Client: This site on the nucleotide exchange factor GrpE mixes exposed backbone, hydrophobic side chains and charged groups. How does a nanobody cover the greasy parts while satisfying the polar ones?

The target is: MAHPINAEVPKFVLNTLNHLYEIERKLALHGDPASIQRNVERIKETFADAQVFYEDPMGQPFNETRADLEASISGESTENLVVTEVIKPIIRIGDRNFSRVAQKGIVVVKTKTQGDAQ

The starting nanobody is: EVQLLESGGGEVQPGGSLRLSCAASGFTLSSDPLSWYRQAPGKQREWVSTILSVLFTYYAESVKGRFTISRDNAKNTLYLQMSSLRAEDTAVYYCAKLEVVDEGTTLTFEPVYWGQGTLVTVKP

Backbone model:
């Protein structure tokens, strides 16, 4: 009876969350003497209250059942893959119990080497 | 059991306003895409508006700027605020629970549960 509906996720939401993710990642990598992470957390809460949030898949296992990631394989092996680089985070609409993927995470995956990354 | 019950329909003069409500039970409203559709006599049911969240609302071109979709998660209720109503808006209005068929930067939804409808009549 009624046809499927297509809804485009607003680019300004995706762009803002992608940049916020990069800020958070840089703070974690380079240190945060001014405690800017507190501001990042409050912005994340504001978006979460509007039912949209990002997830960092760094270090997570990857296999073909992951519908929330687009992966490029680095190296020769395709076994025991884990995320070693995150180009874009996963962005979801909803809450922690029920959500939908609005942006697949764009990642590089590589065979997990000796156990310092579990 | 999923149930949807519309209310708030009635007769209104052109240029007037109405607020439709859709009370939901049997599922958590805040986590599902929800829509309003309408069906004028002798016509196919047509999409009016969809809400995923307060940031993600979508409207048919014919109602943009005049209708606002919203929901109240505490009351498990979906709303459609209609203003600047026109004779062409006369229809039975239905709320629907949708199912996601495809995800990504373009989301695809399909209606799977319907309410009984509420009649809106805009006088000529």
């Amino acid at each position: 009876m009624a046809h499927p509906i297509n809804a485009e996720v607003p680019k300004f939401v995706l762009n803002t969350l992608n940049h916020l993710y990069e800020i958070e990642r840089k703070l974690a990598l380079h240190g945060d003497p001014a405690s800017i992470q507190r501001n990042v957390e409050r912005i994340k809460e504001t978006f979460a209250d509007a039912q949209v949030f990002y997830e960092d898949p760094m270090g997570q296992p990857f296999n073909e059942t992951r519908a929330d990631l687009e992966a490029s394989i680095s190296g020769e092996s395709t076994e025991n893959l884990v995320v070693t680089e995150v180009i874009k985070p996963i962005i979801r609409i909803g809450d922690r119990n029920f959500s939908r993927v609005a942006q697949k995470g764009i990642v590089v995956v590589k065979t997990k080497t000796q156990g310092d990354a579990q | 059991e999923v149930q949807l019950l519309e209310s708030g329909g009635g007769e209104v003069q052109p240029g007037g306003s109405l607020r439709l409500s859709c009370a939901a039970s049997g599922f958590t409203l805040s986590s599902d895409p929800l829509s309003w559709y309408r069906q004028a006599p002798g016509k196919q049911r047509e999409w009016v508006s969809t809400i995923l969240s307060v940031l993600f609302t979508y409207y048919a071109e014919s109602v943009k700027g005049r209708f606002t979709i919203s929901r109240d998660n505490a009351k498990n209720t979906l709303y459609l605020q209609m203003s600047s109503l026109r004779a062409e808006d006369t229809a039975v209005y239905y709320c629907a629970k949708l199912e996601v068929v495809d995800e990504g930067t373009t989301l695809t939804f399909e209606p799977v549960y319907w309410g009984q409808g509420t009649l809106v009549t805009v006088k000529p």

Consultant: Structures and binding effects alike come from assessing modelled interfaces, not from measurement. Each step changes the incumbent, the best binder so far, and changes carry forward only if predicted binding is stronger.

Client: Take S31R with G104P. Ser31 in CDR1 touches target Phe98 and hydrogen-bonds to target Arg100; Gly104 in CDR3 pairs backbones with target Val101.

Consultant: Predicted binding is weaker, and no reliable pose emerges. Proline lacks an amide hydrogen and may disturb the pairing, though either change could be responsible.

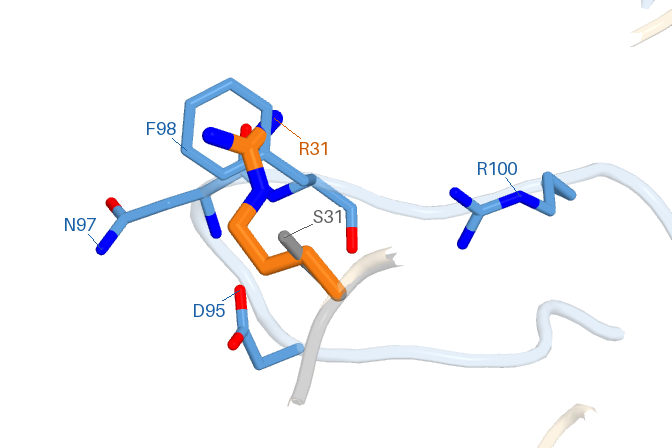
S31R near target Asp95, Phe98 and Arg100, with the old side chain gray, the new one orange and target residues blue. These views use one predicted model apiece and draw its polar contacts as dashes; some don't hold up in repeat predictions, and the text doesn't count them.

Client: What about V100Y, L107H and F109Y in CDR3? Val100 touches target Arg100. Leu107 and Phe109 pair backbones with target Ala7 and Ile5 and rest against target Val9 and Ala7, respectively.

Consultant: Predicted affinity decreases. The new contacts are uncertain, but polar rings may suit these hydrophobic positions poorly.

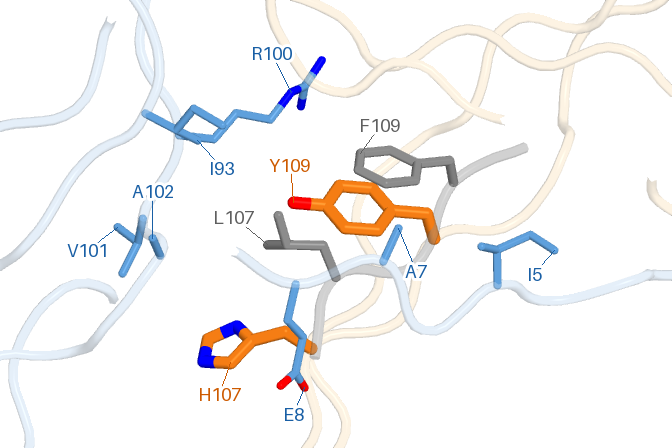
L107H and F109Y near target Ile5, Ala7 and Arg100.

Client: And Y58S with E103F? Tyr58 in CDR2 lies against target Ala7 and Glu8, and Glu103 against target Arg100 and Val101. Each hydrogen-bonds to its second partner's backbone.

Consultant: This pair is expected to reduce affinity sharply. The binder cannot be placed with confidence; plausibly, serine is too short and phenylalanine too nonpolar to replace those interactions.

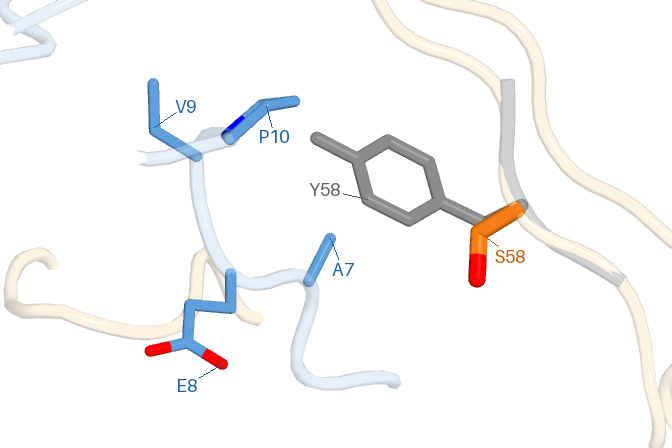
Y58S beside target Ala7 and Glu8.

Client: Consider S53G and G104V. Ser53 in CDR2 hydrogen-bonds to the backbone of target Ala50, and Gly104 to that of target Val101.

Consultant: Predicted binding is weaker. Gly53 only grazes target Gln51, while Val104 reaches target Lys104. Despite added packing elsewhere, binder Glu103 and Thr105 each lose a hydrogen bond, suggesting a poor trade.

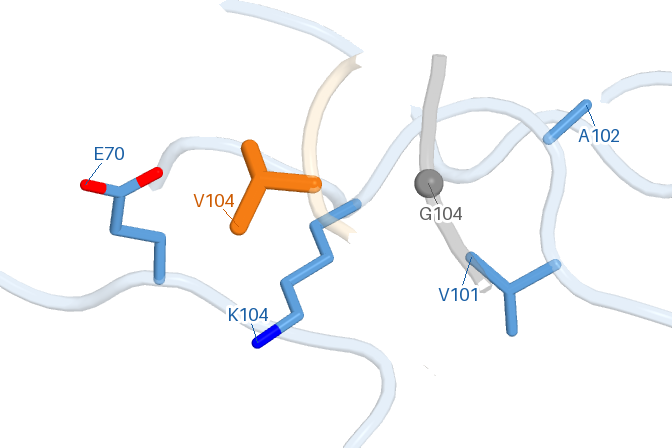
G104V near target Val101 and Lys104.

Client: How do D32Q, E103Y and G104W fare? Asp32 in CDR1 brushes target Arg100, while Glu103 and Gly104 both bond to target Val101.

Consultant: Predicted affinity decreases greatly. There is no dependable structure, but two adjacent bulky rings might crowd this part of CDR3.

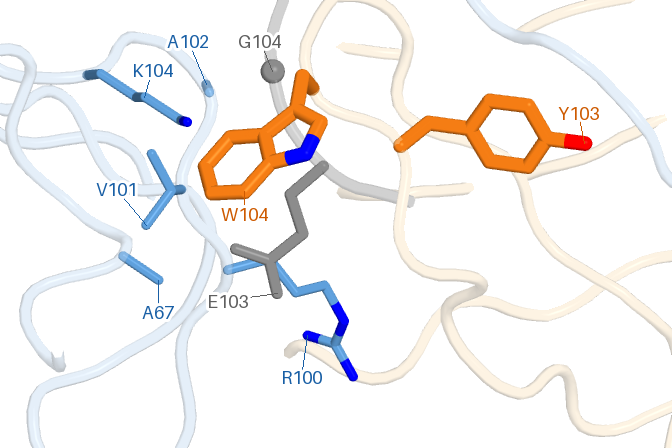
E103Y and G104W near target Arg100, Val101 and Lys104.

Client: What of L52D and L107V? Leu52 in CDR2 contacts target Ile93, and Leu107 meets target Ala7 and Val9.

Consultant: Predicted binding is much weaker, with the pose unresolved. A carboxylate beside isoleucine could be costly to desolvate, and valine may lack leucine's reach.

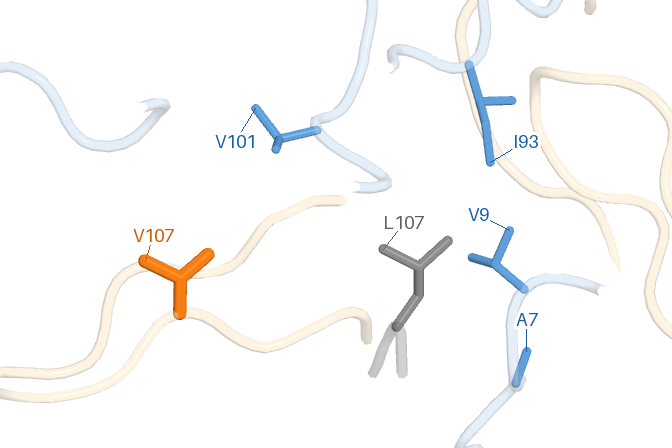
L107V among target Ala7, Val9 and Ile93.

Client: Suppose F56Y accompanies L107Y. Phe56 in CDR2 nestles among target Val9, Pro10, Val13, Val52 and Ile93, and Leu107 shares that Val9.

Consultant: Together they are expected to reduce affinity substantially. No convincing pose results, so I can only infer that hydroxyls are unwelcome in this greasy patch.

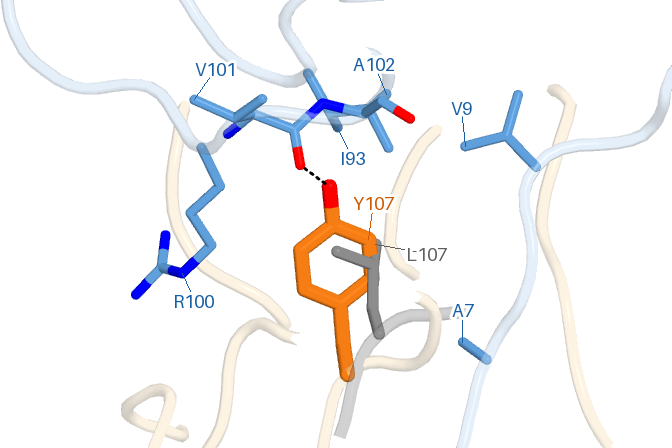
L107Y near target Val9, Ile93 and Arg100.

Client: What about L29F and T105P? Leu29 in CDR1 has no lasting target contact; Thr105 in CDR3 pairs backbones with target Val9 and Ala102.

Consultant: Predicted binding is stronger, and both changes enter the incumbent. Phe29 makes no steady contact, and Pro105 keeps only the bond to target Val9, so contacts don't explain the gain. Proline might stiffen the loop in a useful shape.

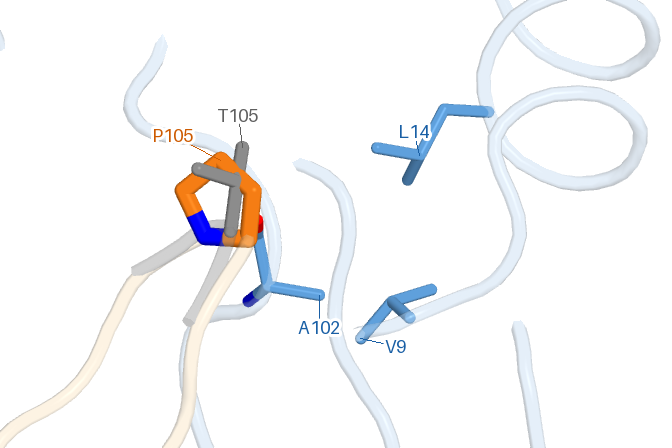
T105P near target Val9, Leu14 and Ala102.

Client: Then take F56L and V101T. Phe56 occupies that hydrophobic patch, while the binder's Val101 has no regular target partner.

Consultant: Predicted affinity increases, making this the incumbent. Leu56 retains target Pro10 and Ile93, Thr101 gains no partner, and binder Leu107 loses target Val9. Leucine may fit more comfortably, but the reduced packing offers no clear explanation.

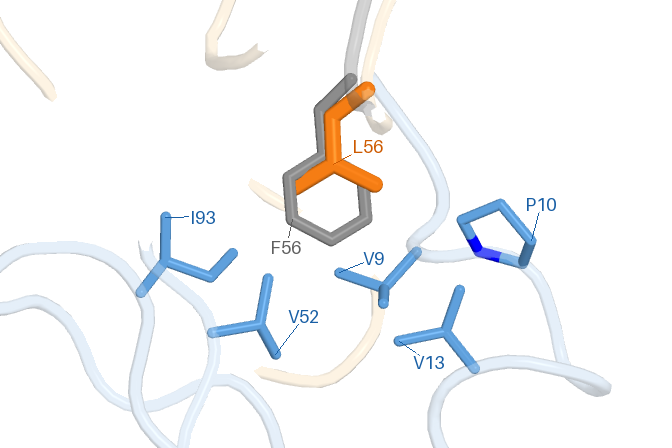
F56L among target Val9, Pro10, Val52 and Ile93.

Client: And S31I, Y58V and G104L? The old residues hydrogen-bond to target Arg100, Glu8 and Val101, respectively.

Consultant: Predicted binding is far weaker. Ile31 adds packing on target Gly94 and Phe98, and Leu104 on target Val101, Ala102 and Lys104. However, the hydrogen bonds at binder positions 58 and 104 vanish and Leu56 loses its packing, which probably outweighs those gains.

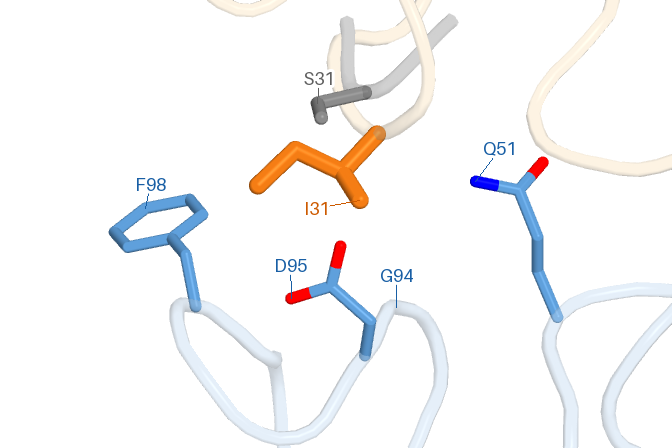
S31I near target Gly94, Asp95 and Phe98.

Client: How about S30N with Y58L? Ser30 in CDR1 bonds through its backbone to target Gln51, and Tyr58 covers target Ala7 and Glu8.

Consultant: Predicted affinity decreases steeply. Asn30 preserves its bond, whereas Leu58 keeps only target Ala7. That points toward the missing tyrosine ring and hydroxyl, although the step doesn't isolate them.

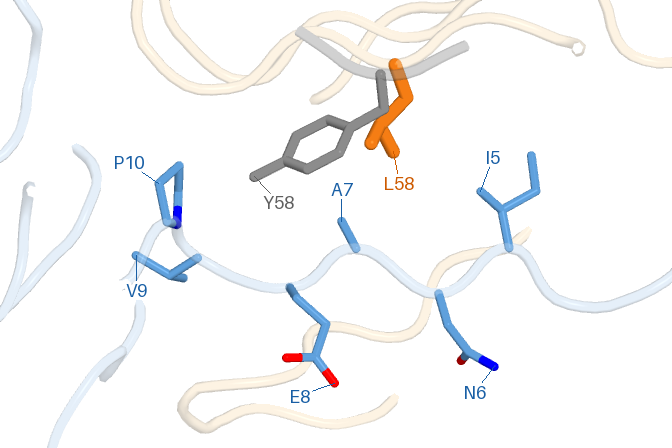
Y58L beside target Ala7 and Glu8.

Client: Consider G104D and F109M. Gly104 pairs with target Val101, and Phe109 now lies against target Ile5 and Ala7.

Consultant: These are expected to reduce affinity. Asp104 touches target Lys104 but forfeits its backbone bond, as does binder Pro105. Met109 holds only target Ile5. Looser backbone pairing is a likely contributor.

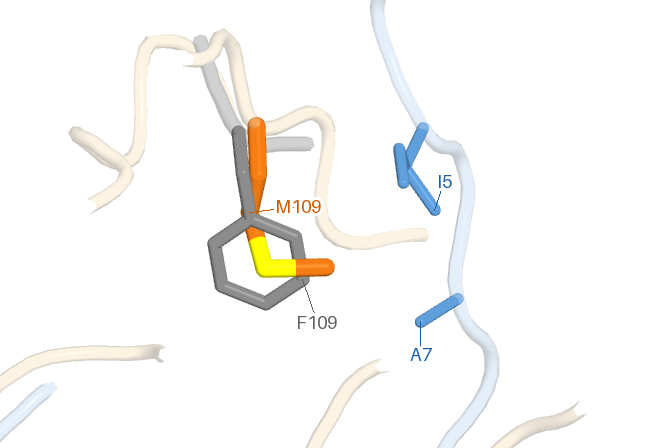
F109M beside target Ile5 and Ala7.

Client: What happens with F29S, L52W and S53G? Phe29 has no steady partner, Leu52 now skims target Gln51 and Ile93, and Ser53 bonds to target Ala50.

Consultant: Predicted binding is weaker. Ser29 brushes target Phe98 and Trp52 settles against target Ile93 and Arg100, but binder positions 30 and 53 lose their hydrogen bonds. Extra bulk apparently fails to compensate.

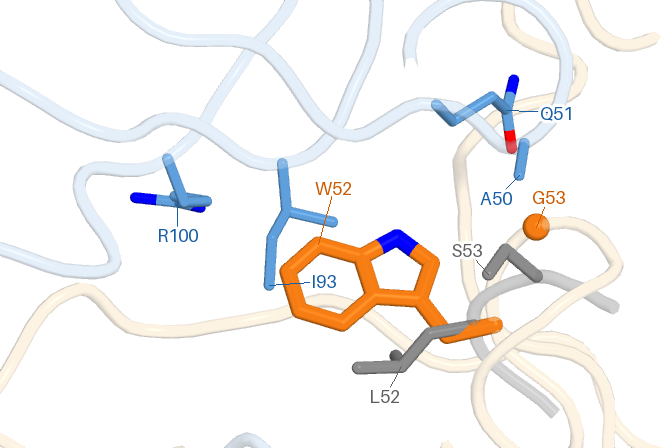
L52W and S53G near target Ala50, Gln51, Ile93 and Arg100.

Client: And T108I with F109R? Thr108 in CDR3 hydrogen-bonds to target Asn6, between Phe109's target partners Ile5 and Ala7.

Consultant: Predicted affinity decreases markedly, and the placement is uncertain. Isoleucine removes a hydroxyl and arginine brings charge to a nonpolar surface; either could hurt.

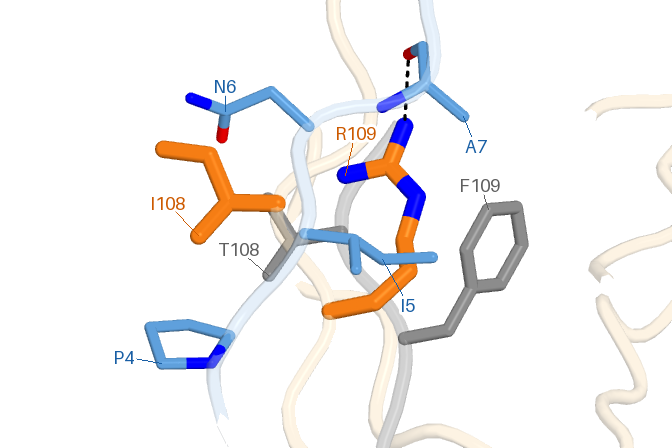
T108I and F109R along target Ile5, Asn6 and Ala7.

Client: What of S30D and L107K? The backbones of Ser30 and Leu107 bond to target Gln51 and Ala7, respectively.

Consultant: Predicted binding is much weaker, without a trustworthy pose. Even where the backbone does the bonding, the side chain must fit, and lysine may end up in hydrophobic surroundings.

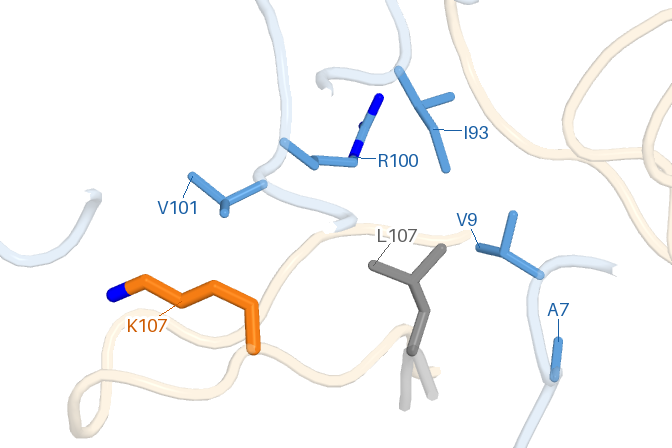
L107K near target Ala7, Val9, Ile93 and Arg100.

Client: Take P33T, T101I and D102A. Pro33 in CDR1 now hardly reaches target Arg100, and Thr101 and Asp102 in CDR3 lack steady target contacts.

Consultant: The trio is expected to enhance affinity and joins the incumbent. Thr33 hydrogen-bonds to target Arg100, Ile101 meets target Pro4, and binder Ala102 has no partner. Binder Thr50 gains target Ile5, while Phe109 trades target Ala7 for Arg100. Adding contacts while preserving the backbone pairing probably helps, though no single change can be credited.

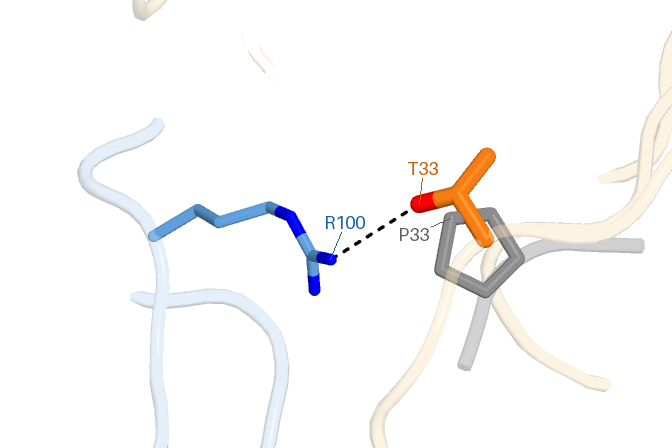
P33T beside target Arg100.

Client: How do S30K and E103R fare? Ser30 bonds to target Gln51, and Glu103 engages target Arg100 and Val101.

Consultant: Predicted affinity decreases greatly. Neither new residue holds a target contact, and binder Arg71 and Gly104 lose their hydrogen bonds. Repulsion from target Arg100 may contribute, but neutral replacements at 103 also accompany large losses, suggesting that glutamate's own interactions matter.

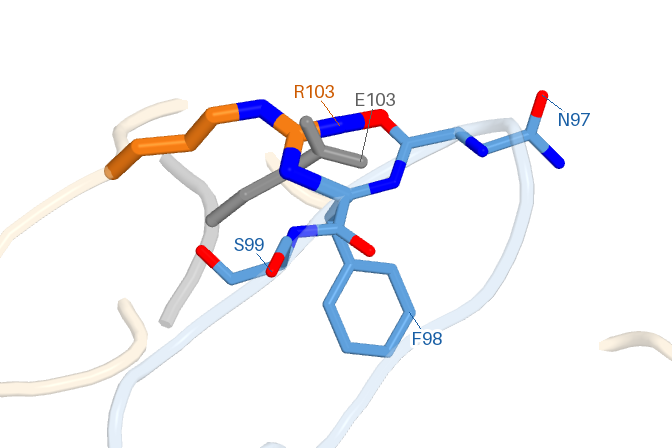
E103R near target Asn97, Phe98 and Ser99.

Client: Which design comes out best overall?

Consultant: The one carrying L29F, P33T, F56L, V101I (by way of threonine), D102A and T105P. Its predicted binding is far stronger than the starting design's, and its interface is modelled confidently.

Its sequence is: EVQLLESGGGEVQPGGSLRLSCAASGFTFSSDTLSWYRQAPGKQREWVSTILSVLLTYYAESVKGRFTISRDNAKNTLYLQMSSLRAEDTAVYYCAKLEVIAEGPTLTFEPVYWGQGTLVTVKP

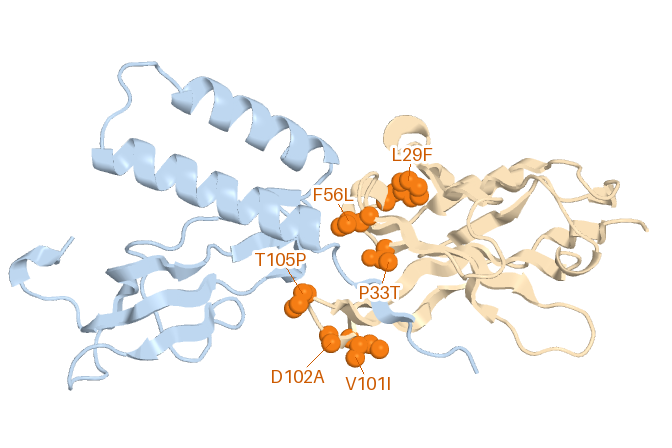
The final complex, with the target pale blue, the binder pale orange and side chains that differ from the start as orange spheres.

Client: So what does this target want from a binder?

Consultant: The predictions favor a CDR3 that pairs with the target's backbone: binder Gly104, Pro105, Leu107 and Phe109 bond to target Val101, Val9, Ala7 and Ile5, respectively. Around that, they favor hydrophobic side chains on hydrophobic surfaces, with Leu55 on target Phe47 and Ala50, Leu56 on target Pro10 and Ile93, and Ile101 on target Pro4. The binder's polar anchors are Tyr58 and Glu103, supported by the small residues Ser30, Ser31, Thr33, Ser53 and Thr108.

Because the changes come in groups, each preference is an inference. Still, the predictions argue against replacing binder Gly104, Tyr58 or Glu103, stripping Ser53 of its hydroxyl, placing polar or charged side chains at 107 and 109, or gaining packing at the cost of several existing hydrogen bonds.